# Side-chain chemistry at a minibinder interface with Mucin-6

A surface that mixes hydrophobic side chains, charges of both signs and exposed loop backbone poses a chemical problem: a binder must cover the nonpolar groups while compensating polar ones for the water they lose. The site considered here, on human Mucin-6 (MUC6), is such a surface. None of these binders has been made or assayed; structures and binding effects alike are computed.

Target sequence: GHCSLEGGSFVTTFDARPYRFHGTCTYILLQSPQLPEDGALMAVYDKSGVSHSETSLVAVVYLSRQDKIVISQDEVVTNNGEAKWLPYKTRNITVFRQTSTHLQMATSFGLELVVQLRPIFQAYVTVGPQFRGQTRGLCGNFNGDTTDDFTTSMGIAEGTASLFVDSWRAGNCPAALERETDPCS

Starting minibinder, 85 residues: SMKRIRVYIEVEGDPEKIEEAALKIEEIAKELGVEVFVFVREEDGKTVVVIYVEGDEEKVKEFVERVREILKELGAKVEVEEEEL

A model of the two together, with the target as the first chain:
């Protein structure tokens, strides 16, 4: 299964459903029982221009009970807040520089992440067949049916990307506060 | 304190009541300046809510105590595991 995060907040799900959104938060890309230790892959988006409608990917985060691996657009990789030299290896995860412009996170549990650092910060998520029908988040449910890829965190299938994406916000999000403070008022 | 910790909280209970508490939980996290990530998963036919909270040790511990109190009032089963960073 392949999920991509490209350009100006464009996403293509594991079932090949494309959509775009605008937001400045951390979102859950992928959650699955196949990820050990309650793992989740998340994406961080921030403003990329002068208006809030211009947002782009700035980091990808893998969070579990033991690890919080952050790959950010400044080309730094951290685990639990500590910068790491590449190649970086834990028990189940290896992060390494694949090319001058690409980093890769490989895992023993069927998740692979490739991050393009330049010219535009983009991410490509690959999961093995064991994930089929067992994924949740912005990358969809991987069931071969695009009509329910916009399933919210509470299990409601939505017809629009905006309600779906908003339901996958992780935690306390500065973007919600920024929407409440209109600079033109 | 300069020490940072991560706490894992596992909550089992009525998903609707847990969702009602989510706004209070978010307000507490904002007040205390701690980072919170909330996930929902299914285990053996039951809905389980997973909460990761991390930040300054004293603030995270206060967060956990306040959240335990809210969830206890809802009749939710709560399990907590700490991890030092």

Each variant is built on the best design so far and compared with it.

## The sheet facing target L63, R65 and K68

The first variant combines L23A, V36T and Y52L. L23, in helix 1, has no stable target contact, and V36, in strand 2, grazes target A170–N172. Y52, in strand 3, lies against target L63–R65 and hydrogen-bonds to the backbone of target E37, D38 and R65. The combination is predicted to bind worse. T36 gains a hydrogen bond to target N172, but L52 keeps only target L63. The lost backbone bonds may matter, although no mutation is isolated.

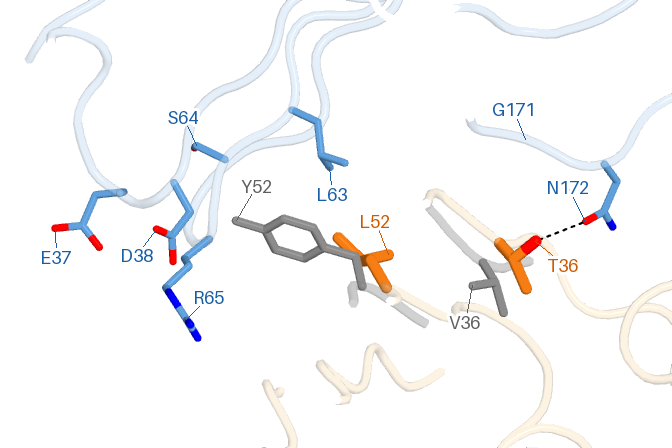
Y52L and V36T beside target E37, D38, L63–R65, G171 and N172, with old side chains gray, new ones orange and target residues blue. Only one of the repeated predictions is pictured each time, with dashes for its possible hydrogen bonds; the text counts only contacts that most of the models share.

R6D replaces a strand 1 arginine that contacts target L63 and hydrogen-bonds to target N80. This mutation is expected to reduce affinity. D6 merely brushes target R65, and binder E35 and F37 lose their contacts with target K68. Aspartate is probably too short to stand in for arginine.

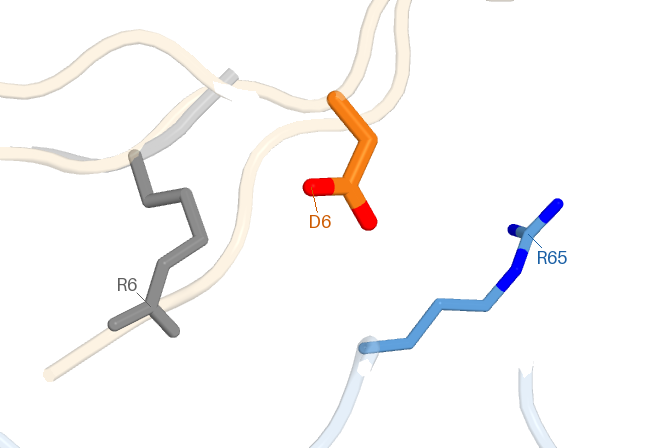
R6D near target R65, with the old binder superimposed on the new pose.

In strand 3, V50H alters a valine that skims target D38, while E54D shortens a glutamate that lies along target K68 and forms a salt bridge with it. The pair is computed to be unfavorable. H50 hydrogen-bonds to target D38 and D54 keeps the bridge, but like charges approach, binder R6 to target K68 and binder E10 to target D38. Repulsion may contribute.

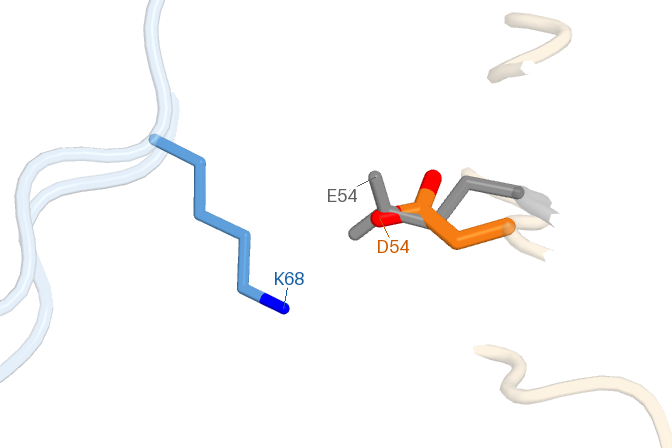
E54D beside target K68.

Still on the starting design, Y52L is paired with E54Y, replacing the tyrosine bonded to target backbone and the glutamate bridged to target K68. The variant is superior by the score, and both mutations are carried forward. L52 contacts target L63, Y54 covers target L63 and K68, and binder R6 and E10 engage target R65. The new packing may outweigh the lost polar bonds, though the individual contributions are unresolved.

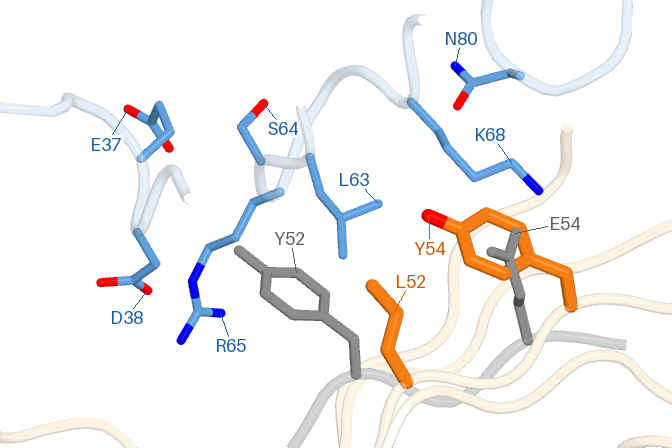
Y52L and E54Y with target E37, D38, L63–R65, K68 and N80.

## Between target K68 and the loop around target A170

V36I enlarges a valine in marginal contact with target A170 and N172, and Y54E removes the ring from target L63 and K68. Together they are predicted to be harmful. I36 remains marginal, E54 recovers its salt bridge, and binder R6 loses its bond to target R65. Plausibly, isoleucine adds too little to replace the aromatic packing.

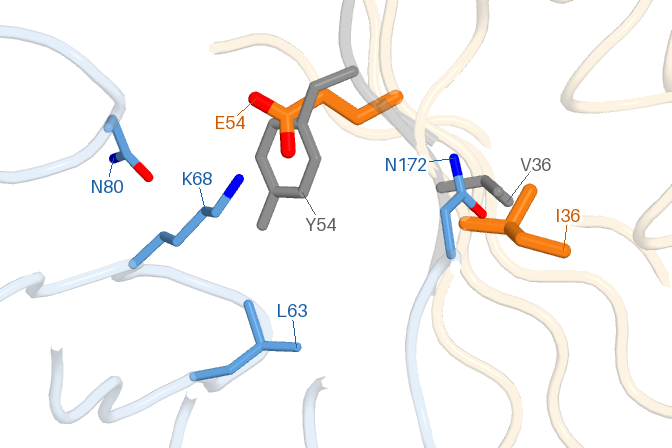
Y54E and V36I with target L63, K68, N80 and N172.

The same Y54E mutation, again taking the ring off target L63 and K68, next accompanies L23Y, at a leucine now grazing target R169. Predicted binding is about the same, and neither is adopted. E54 pairs with target K68, while Y23 only skims target R169, A176 and R179. These contacts do not clearly explain the difference from the preceding variant.

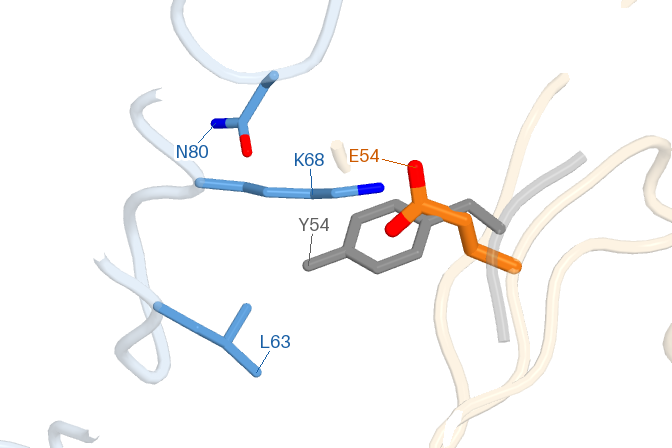
Y54E with target L63, K68 and N80.

Another variant joins Y54E to F37Y, adding a hydroxyl to a strand 2 ring that rests on target T26, M42 and K68. It is predicted to bind better and becomes the best design so far. Y37 lies on target T26, M42 and A170, and E54 bridges to target K68. Since Y54E brings no gain with its other partners, F37Y is the likelier contributor, perhaps because tyrosine suits a boundary between nonpolar and polar surface.

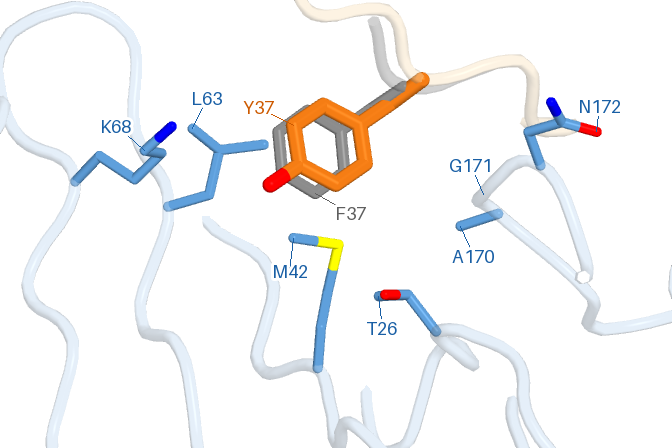
F37Y among target T26, M42, L63, K68 and A170–N172.

R6Y, Y37F and E54T together alter the arginine bonded to target N80, the ring on target T26, M42 and A170, and the partner of target K68. The result is far inferior by the score. The binder cannot be placed reliably, so its new contacts are unknown. Because phenylalanine at position 37 is compatible with earlier poses, the other mutations or the combination are more likely responsible.

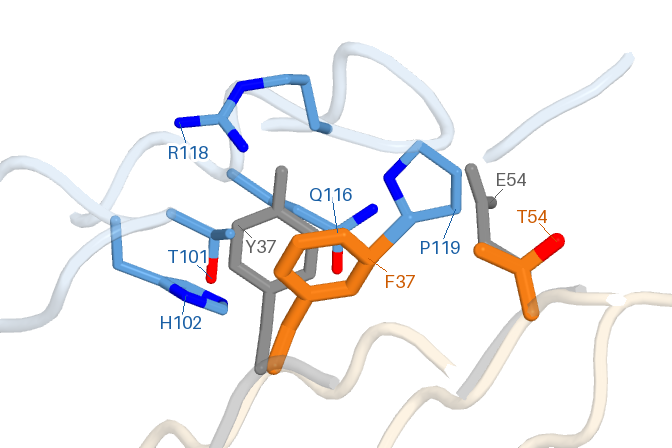
Y37F and E54T with target T101, H102, Q116, R118 and P119, the old binder superimposed on the new pose.

## Helix 1 and the flanking target loops

E19L replaces a helix 1 glutamate that has no persistent target contact in the best design so far. It is predicted to be harmless, without a gain, and is not kept. L19 only brushes target M154, probably burying too little surface to matter.

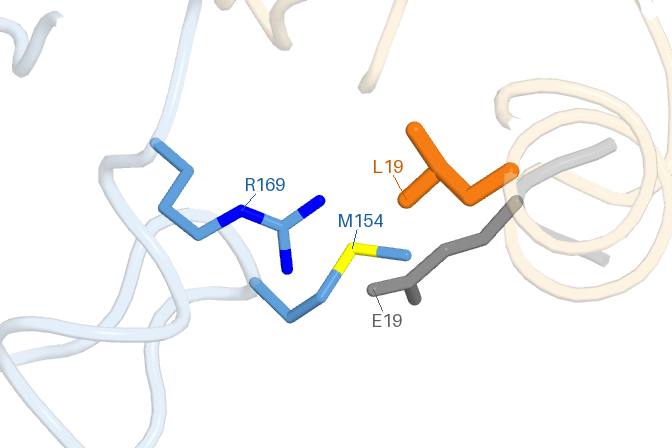
E19L near target M154 and R169.

Y8W enlarges a strand 1 ring that contacts target R65 and hydrogen-bonds to the backbone of target S64. With it, E26Y replaces a helix 1 glutamate that scarcely reaches target G171. The pair is expected to enhance affinity and is retained. W8 spreads over target D38, L63 and R65, while Y26 lies against target G171 and N172 and hydrogen-bonds to the glycine's backbone. Broader coverage of the loops is a plausible reason, and either ring or both may supply the benefit.

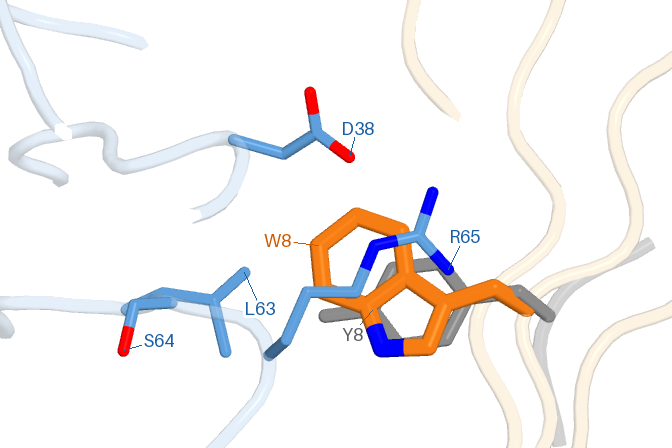
Y8W with target D38 and L63–R65.

## Strands 2 and 3 near target M154 and A170

V40I extends a strand 2 valine that touches target S153 and hydrogen-bonds through its backbone to target Q31. Computed binding is essentially unchanged, so valine stays. I40 keeps both contacts and reaches target M154, but binder T47 loses that methionine, suggesting an even exchange.

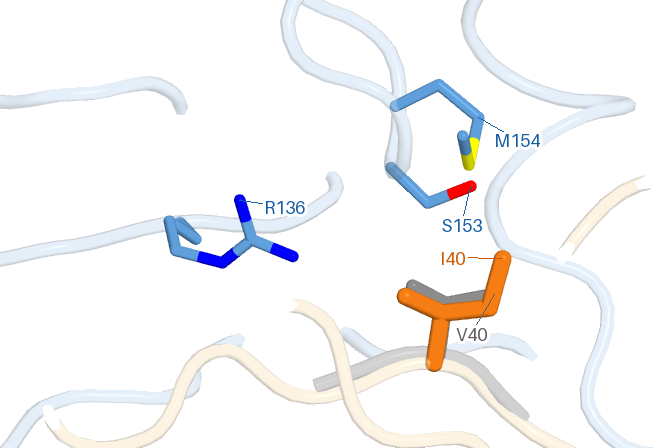
V40I near target R136, S153 and M154.

L23D introduces charge at a helix position lacking steady target contact, and T47L replaces a strand 3 threonine resting on target M154. The variant is about level by the score and is set aside. D23 makes no lasting contact and L47 meets the same methionine, so neither appears to add much.

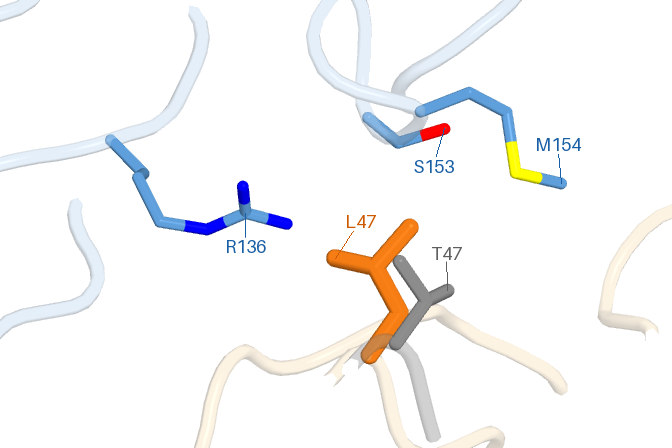
T47L near target R136, S153 and M154.

V38H changes a strand 2 residue whose backbone hydrogen-bonds to that of target A170. The mutation is computed to be unfavorable. The bond survives, but binder Y26 shifts its hydrogen bond from target G171 to A170, and binder F39 loses its packing against that alanine. The bulkier histidine may disturb its neighbors' fit.

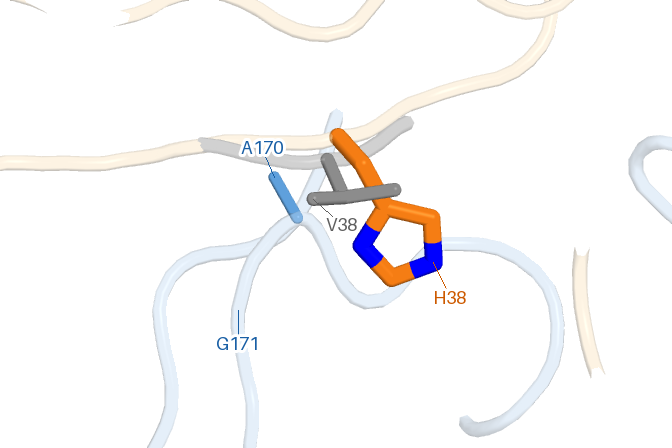
V38H beside target A170 and G171.

## The target segment from L63 to K68

L52W puts a large ring in place of the leucine on target L63. Little change in affinity is expected, and leucine remains. W52 reaches target K68 as well as L63, but binder W8 loses target D38 and binder R4 loses its bond to target N80. Gains and losses may cancel.

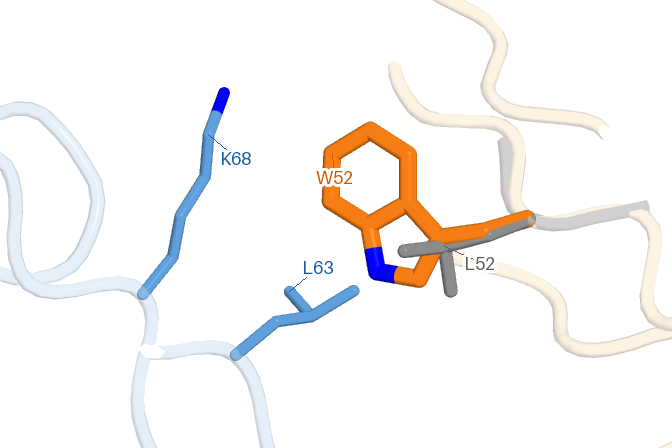
L52W with target L63 and K68.

In strand 4, E83Y replaces a glutamate in only glancing contact with target R65. This variant is predicted to bind better and is adopted. Y83 lies against target R65 and Q66, binder R6 gains a hydrogen bond to the backbone of target Q66, and binder R41 regains a salt bridge with target D38. The ring probably offers these long polar side chains a packing surface that glutamate does not.

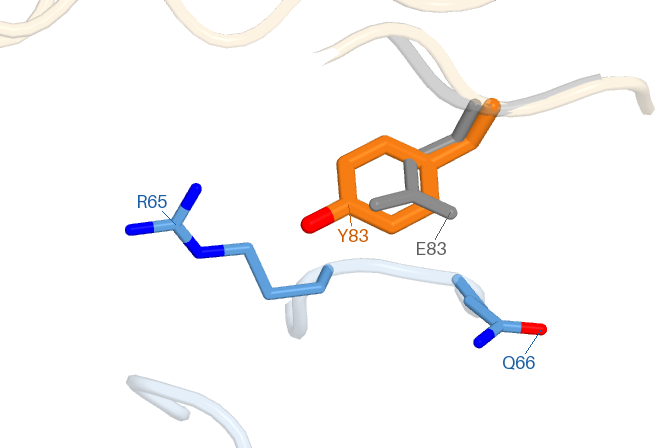
E83Y beside target R65 and Q66.

## The interface as a whole

This last variant is the best overall and is far superior to the start by the score, with a confidently predicted interface. It carries Y8W, E26Y, F37Y, Y52L and E83Y, and position 54 is back to glutamate.

Final sequence: SMKRIRVWIEVEGDPEKIEEAALKIYEIAKELGVEVYVFVREEDGKTVVVILVEGDEEKVKEFVERVREILKELGAKVEVEEYEL

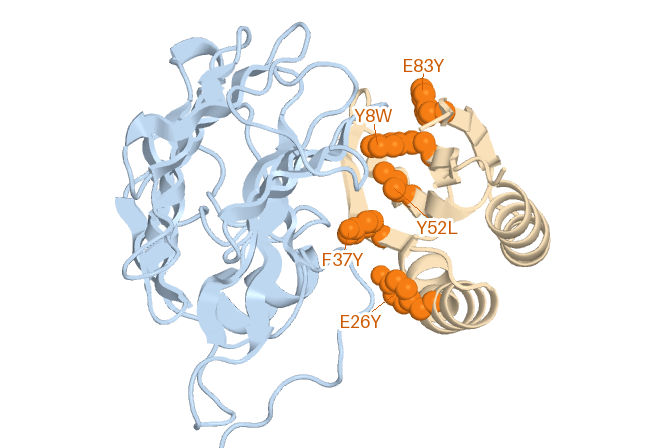
The final complex, with the target pale blue, the binder pale orange and side chains that differ from the start as orange spheres.

The predictions favor a central patch in which binder Y37, F39 and L52 cover target T26, I28, M42, L63 and A170, while the backbones of binder V38 and V40 hydrogen-bond to target A170 and Q31. Around it, they favor aromatic rings against target loops: tyrosine at binder position 83 and, as a pair, tryptophan at 8 and tyrosine at 26. Long charged side chains complete the modelled interface, with binder R6 bonding to target backbone and N80, binder E35 and E54 meeting target K68, binder E10 and E81 meeting target R65, and binder R41 meeting target D38.

Extra hydrophobic bulk at binder positions 19, 40 and 47, or tryptophan at 52, brings no predicted gain in the variants examined. The predictions disfavor aspartate at 6, histidine at 38, V50H combined with E54D and, most strongly, the joint change R6Y, Y37F and E54T.